# Substitutions in a minibinder against a bacterial UPF0149 protein

The target was a bacterial protein of the UPF0149 family, possibly a single domain of it.

Target sequence: MPNNRELPGFDQVDAALVRQRLGVDAPELHGLMSGYLAAGGTLNEDGWLAQLHVDADAGGPIEPLLQTLLQVTRFALEDPDLGFELLLPDDEAALAERIDHLFLWCQGFVAGFALVPAAPSLGEDAREALEDISRIAAFRVSDEDQDEQAFMEIAEFVRVAVLLIHGDTRPPRDGSTRLH

The site was largely helical, with hydrophobic residues such as Ile136, Phe157, Val160 and Leu164 lying among many acidic ones. The binder was a helical chain of 68 residues.

Starting binder: FDRDFYIELLERLLRFMVRFLAQRRNVSPEDLEEFVEMVEELEKAMEEDGDYTDFDEVYNAFEELVRR

The predicted pose of the binder on its target:
Amino acid sequence: MPNNRELPGFDQVDAALVRQRLGVDAPELHGLMSGYLAAGGTLNEDGWLAQLHVDADAGGPIEPLLQTLLQVTRFALEDPDLGFELLLPDDEAALAERIDHLFLWCQGFVAGFALVPAAPSLGEDAREALEDISRIAAFRVSDEDQDEQAFMEIAEFVRVAVLLIHGDTRPPRDGSTRLH
Amino acid sequence: FDRDFYIELLERLLRFMVRFLAQRRNVSPEDLEEFVEMVEELEKAMEEDGDYTDFDEVYNAFEELVRR
């Protein structure tokens, strides 16, 4: 059995998307589901690709690897040890490709967040974080932007920002609210 | 990336880190104060010299405190 707590590999997810003839890249899909969940949305186990507006050739079942990706993502967003990770190409890929995929991840996140019909109540920090992700999503790779240290630090910003946004939108789990 | 935007993101990330640690019951007041001092030293270097080379050390300290 694969480990349900480890994020599937980028190449494995990319291959699954090709097999299912889905018109999204791996970081875009992970961004979409993360954004939808961070907005407080609920993804159905049988139809979550359609909820994310991902066109499938047929209404066939979602591949097990993509179901694992969703399950791990839900778990990671709820992880008190902040174990959420972005699905990006590994460090063997060219830096320009890694940077471009970070922007694509952010584009997916913003789109997925926007798909949830109720406007979530965000604190000031979460609103700033969402605006920052939106600005990153609008960037394009240029010769001037190929700095690996900056890439890694912006990716960490996005990771922490997503967790902050999700923290604002999830239901309270403290049963003591009724006592006051 | 615009350098001003990049520095803005790093400053917000430092603030978010302090917020996450302050909300955790497993982080002692002494550990939080020590982390805040690290953040303040980095913010001073960023403000005075545009120097953020120690960001990795601050981030690693954050990760260790989260995982206690």

All structures and outcomes here were computed, with each substitution judged from a predicted complex and none measured. Each step was compared with the parent, meaning the best design up to that point.

## Step 1: lysine in place of Arg24

The Lys24 variant was predicted to bind the target better than the parent, and was carried forward. Both side chains at this loop position formed a salt bridge with target Asp81 and a hydrogen bond to the backbone of Pro80, so these contacts did not explain the gain.

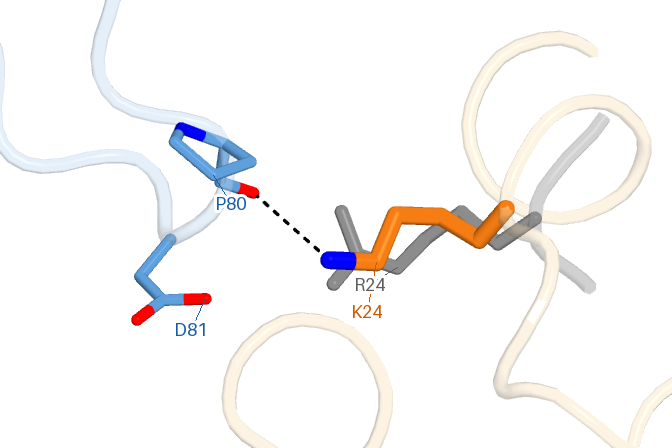
Lysine in place of Arg24 near target Pro80 and Asp81, with the old side chain gray, the new one orange and target residues blue. Dashes in these pictures mark polar contacts in a single prediction; the description keeps to bonds found in a majority of the models.

## Step 2: methionine in place of Phe1, leucine in place of Phe20

With Met1 and Leu20, the modelled association improved, and both were kept. Met1 retained the packing on target Phe139 and Ile154 but lost Phe103 and a backbone hydrogen bond to Asp145. In the first helix, Phe20 had touched only target Leu163, whereas Leu20 also reached Leu82 and Leu164. Leucine may have fitted this hydrophobic patch better, though neither substitution was tested alone.

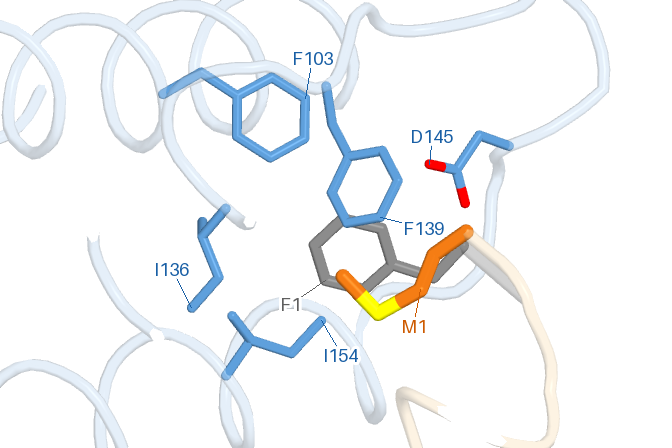
Methionine in place of Phe1, with target Phe103, Phe139, Asp145 and Ile154.

## Step 3: glutamine in place of Arg19

Glutamine at 19 left predicted binding about equally good, so the parent stayed. Arginine had formed salt bridges with target Asp125 and Asp168. Glutamine hydrogen-bonded to Asp125 and still lay against Leu164, suggesting that the charge was dispensable.

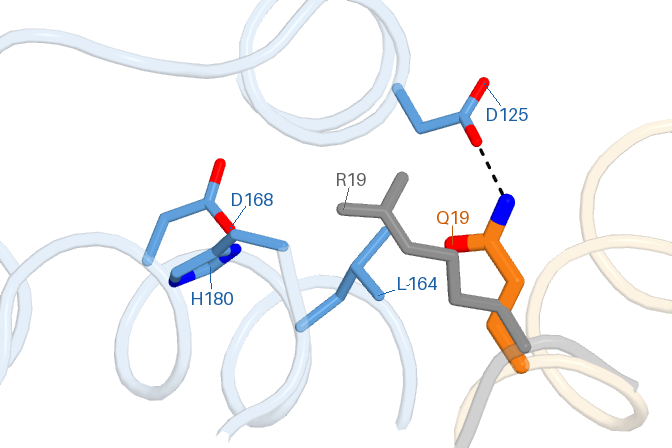
Glutamine in place of Arg19, with target Asp125, Leu164 and Asp168.

## Step 4: tyrosine in place of Phe16

Tyrosine at 16 looked neutral in the prediction and was not adopted. The ring still rested on target Asp125, Ala129, Phe157 and Leu164. New hydrogen bonds to Glu128 and the Asp125 backbone may only have repaid the cost of taking a hydroxyl out of water.

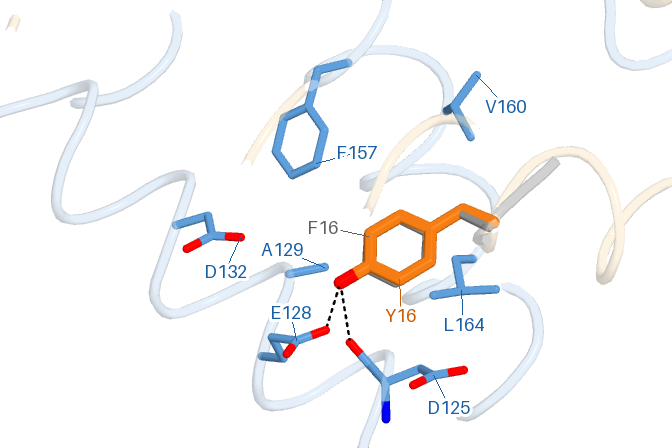
Tyrosine in place of Phe16, with target Asp125, Glu128, Ala129, Phe157 and Leu164.

## Step 5: methionine in place of Leu13

The Met13 variant was a better predicted binder and became the parent. Leucine had packed on target Phe157 and Val160, and methionine also touched Glu156. Binder Phe16 and Met17 gained contact with Val160 too, so the longer, flexible side chain probably let the first helix settle more closely.

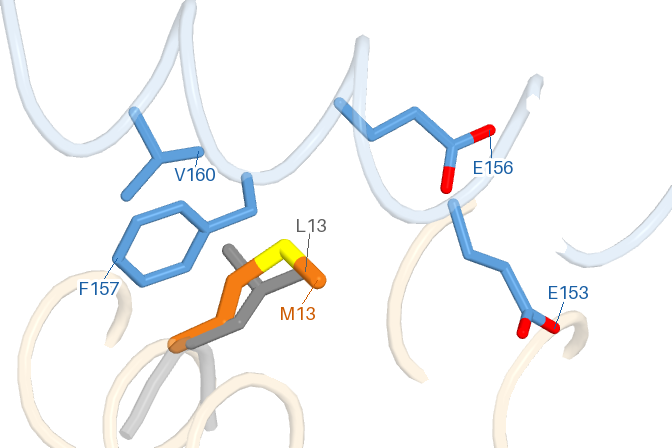
Methionine in place of Leu13, with target Glu156, Phe157 and Val160.

## Step 6: serine in place of Ala22

With serine at 22, the computed association held, and the parent was retained. Neither residue at this first-helix position touched the target consistently.

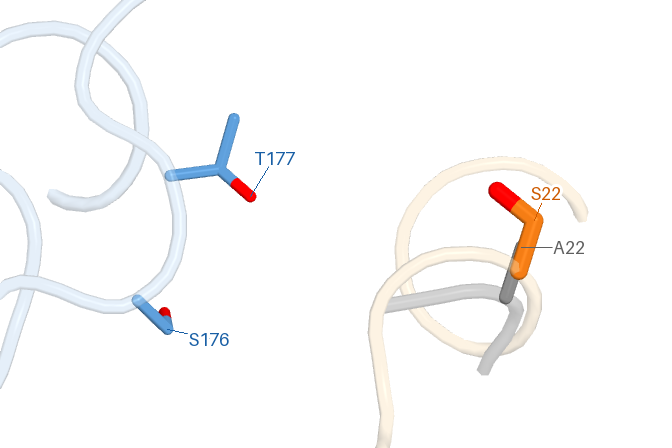
Serine in place of Ala22, with target Ser176 and Thr177.

## Step 7: isoleucine in place of Arg19

Isoleucine at 19 gave an equally good predicted binder and was set aside. It lay against target Asp125 and Leu164 without arginine's salt bridges, again suggesting that this position did not need a charge.

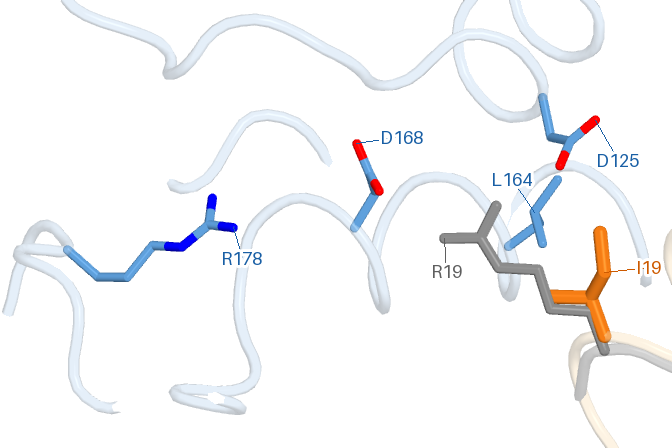
Isoleucine in place of Arg19, with target Asp125, Leu164 and Asp168.

## Step 8: alanine in place of Arg67

Alanine at 67 made little difference to predicted binding and was not kept. This position, at the end of the third helix, had no lasting target contact with either side chain.

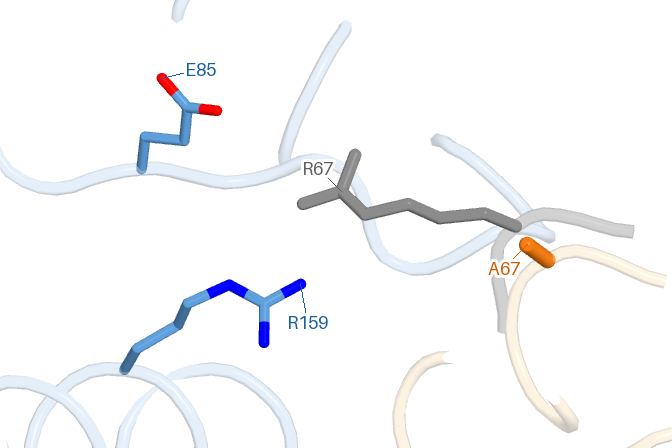
Alanine in place of Arg67, with target Glu85 and Arg159.

## Step 9: asparagine in place of Lys24

The Asn24 variant was expected to bind about as well as the parent, which remained in place. A hydrogen bond to the backbone of target Pro80 replaced the salt bridge with Asp81, apparently an even exchange.

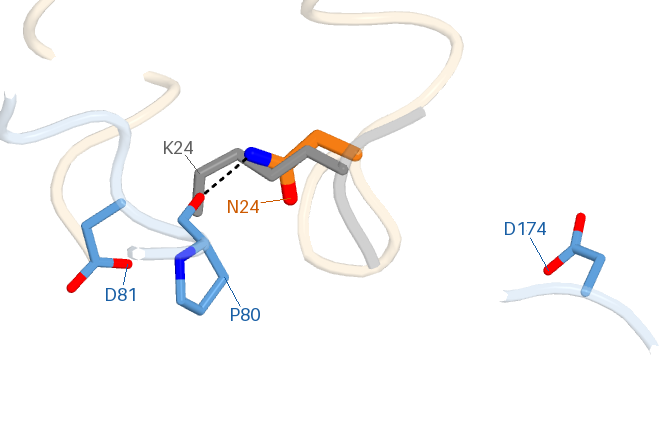
Asparagine in place of Lys24, with target Pro80 and Asp81.

## Step 10: arginine in place of Tyr6, leucine in place of Met13

With Arg6 and Leu13, the modelled association deteriorated, and the pair was dropped. In the first helix, Arg6 traded tyrosine's hydrogen bond to target Glu153 for salt bridges with Asp147 and Glu153. Leu13 lost contact with target Glu156, and binder Phe16 lost Val160. Undoing step 5 plausibly contributed, but arginine's own effect was not isolated.

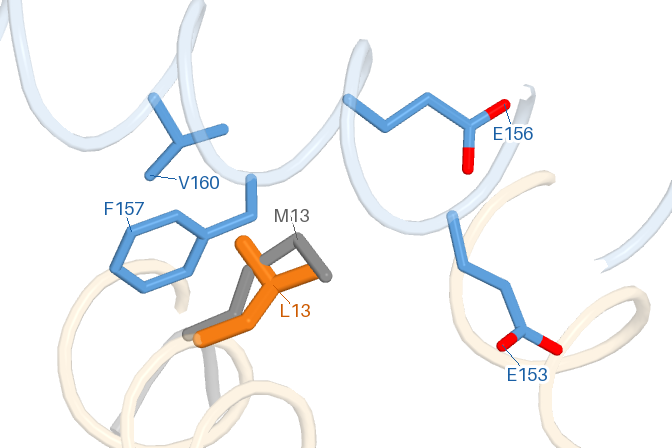
Leucine in place of Met13, with target Glu156, Phe157 and Val160.

## Step 11: tyrosine in place of Arg12, asparagine in place of Lys24

Tyr12 and Asn24 together left the binder far weaker in the prediction, and were discarded. Asn24 made the same exchange as in step 9, where it was neutral alone, pointing to position 12. Tyrosine lay against target Glu128 and Asp132 but could not replace arginine's salt bridge to Asp132. This acidic stretch probably needed a positive partner.

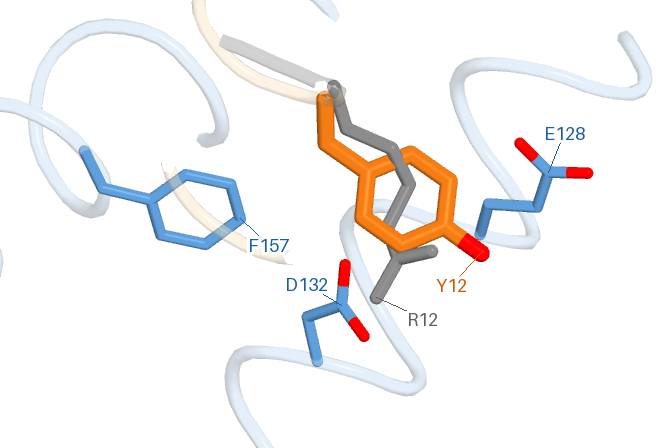
Tyrosine in place of Arg12, with target Glu128 and Asp132.

## Step 12: phenylalanine in place of Tyr59

Phenylalanine at 59 appeared neutral for computed binding, and the parent stood. This third-helix ring still packed on target Glu156 but lost the hydrogen bond to Arg159, so the hydroxyl seemed to contribute little.

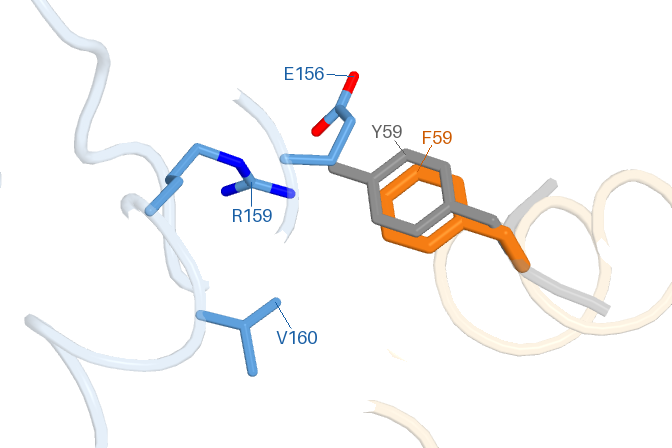
Phenylalanine in place of Tyr59, with target Glu156 and Arg159.

## Step 13: isoleucine in place of Tyr6

The Ile6 variant roughly matched the parent in predicted binding and was not adopted. Isoleucine gave up the hydrogen bond to target Glu153, kept Ala150 and added Ile154. Hydrophobic packing may have compensated for the lost polar contact.

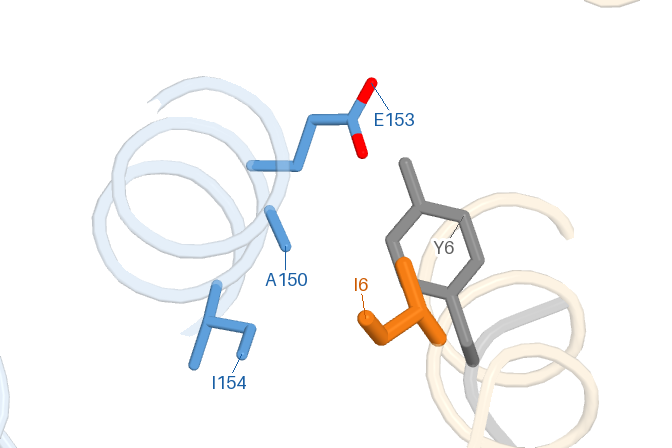
Isoleucine in place of Tyr6, with target Ala150, Glu153 and Ile154.

## Step 14: lysine in place of Met1, tyrosine in place of Leu9

With Lys1 and Tyr9, the modelled association deteriorated sharply, and neither was kept. Methionine had packed on target Phe139 and Ile154 and made a backbone hydrogen bond to Glu144, while lysine found no stable partner. In the first helix, Leu9 had touched target Asp132, Ile136 and Phe157, but tyrosine kept only Ile136. Binder Phe5 also lost Asp132 and Ile136. A charge at 1, a bulky ring at 9, or both may have disrupted this hydrophobic region.

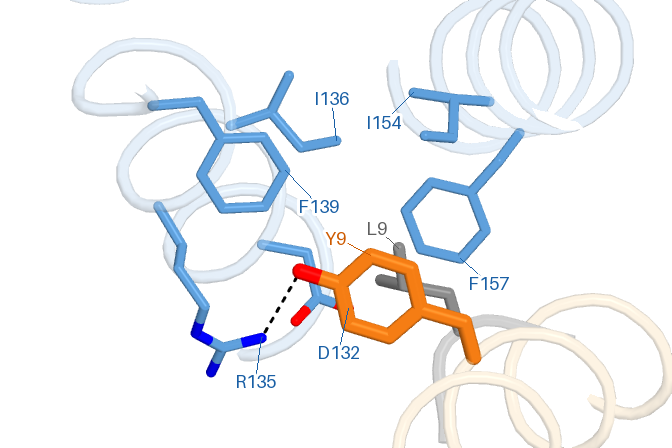
Tyrosine in place of Leu9, with target Asp132, Ile136 and Phe157.

## Step 15: leucine in place of Tyr6

Leucine at 6 left predicted binding about as good as before, so the parent stayed. It kept target Ala150 and lost the hydrogen bond to Glu153 without gaining Ile154, suggesting that the bond had needed little compensation.

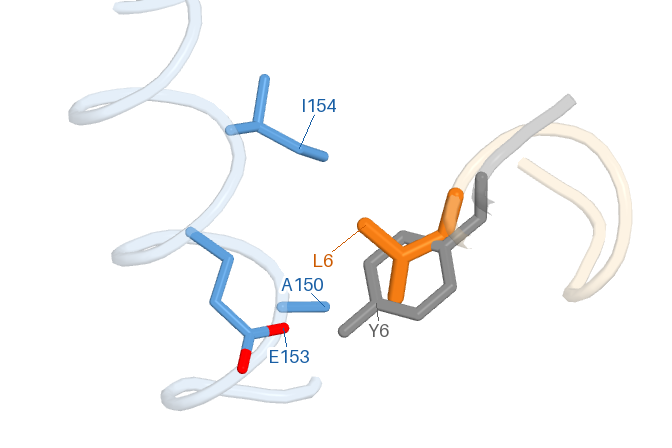
Leucine in place of Tyr6, with target Ala150, Glu153 and Ile154.

## Step 16: arginine in place of Tyr59

Arginine at 59 hurt predicted binding and was dropped. It lost tyrosine's contacts with target Glu156 and Arg159 and formed no lasting replacements. Since phenylalanine had been tolerated, the likely cause was the missing ring, or a positive charge introduced near Arg159.

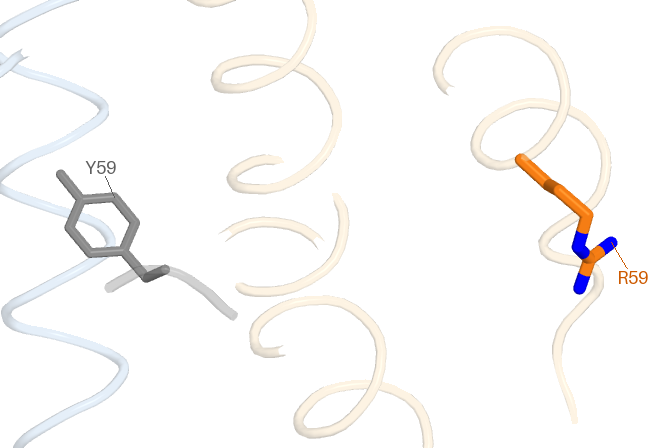
Arginine in place of Tyr59, with the old binder overlaid on the new pose and no target residue near enough to draw.

## Step 17: tyrosine in place of Phe16, alanine in place of Val18

The variant with Tyr16 and Ala18 was predicted to bind about as well as the parent, and was set aside. Tyrosine preserved the ring's packing and again hydrogen-bonded to target Glu128 and the Asp125 backbone. Position 18 had no consistent target contact either way. Binder Arg12 gained a salt bridge with target Glu128, while Arg19 lost Leu164 and Asp168.

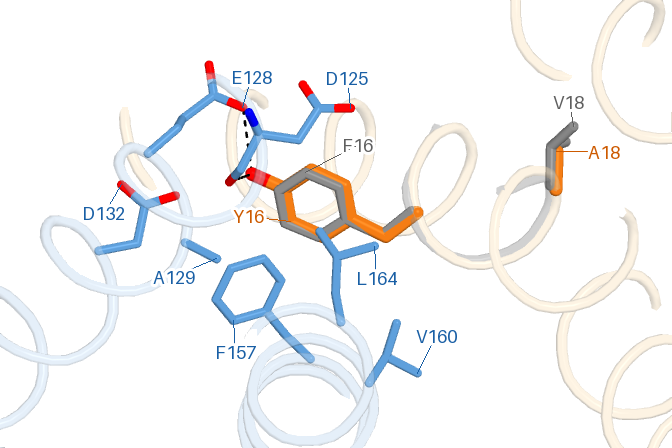
Tyrosine in place of Phe16 and alanine in place of Val18, with target Asp125, Glu128, Phe157 and Leu164.

## Step 18: serine in place of Asp56

With serine at 56, the computed association held, and the parent was retained. This third-helix aspartate had hydrogen-bonded to target Gln149 while sitting near the like charges of Glu153 and Glu156. Serine removed both the bond and the repulsion, which may have cancelled out.

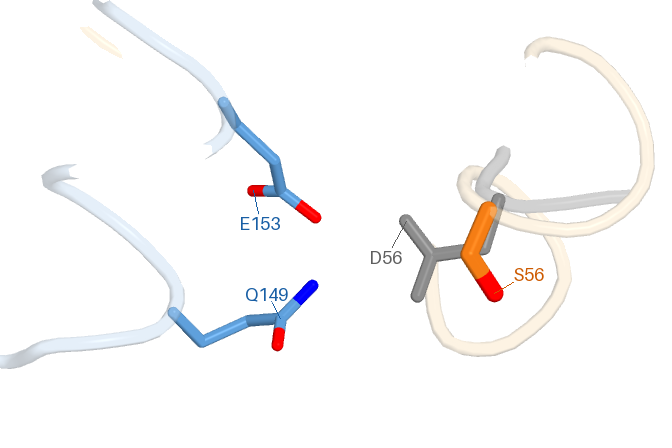
Serine in place of Asp56, with target Gln149 and Glu153.

## The best design

The best design came from step 5 and carried Met1, Met13, Leu20 and Lys24. It was predicted to bind far better than the starting design, with a confidently modelled interface.

Final binder: MDRDFYIELLERMLRFMVRLLAQKRNVSPEDLEEFVEMVEELEKAMEEDGDYTDFDEVYNAFEELVRR

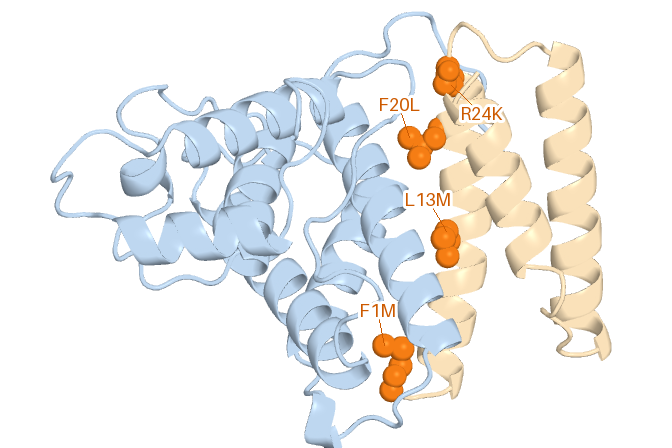
The whole final complex, with the target pale blue, the binder pale orange and side chains that differ from the start as orange spheres.

## What the target wants from a binder

The predictions favored a hydrophobic face along the binder's first helix. Met1, Phe5 and Leu9 covered the target around Ile136, Phe139 and Ile154. Methionine, preferred over leucine at 13, joined phenylalanine or tyrosine at 16 on target Phe157 and Val160, and Leu20 met target Leu82, Leu163 and Leu164. The models also favored arginine at 12, paired with target Asp132, an aromatic ring at 59 against target Glu156, and lysine over arginine at 24.

Polar contacts at binder positions 6, 19, 24 and 56 could be traded with little predicted effect, and extra hydrogen bonds at 16 brought no clear gain. The predictions argued against tyrosine at 12, arginine at 59, and the combinations of Arg6 with Leu13 and Lys1 with Tyr9.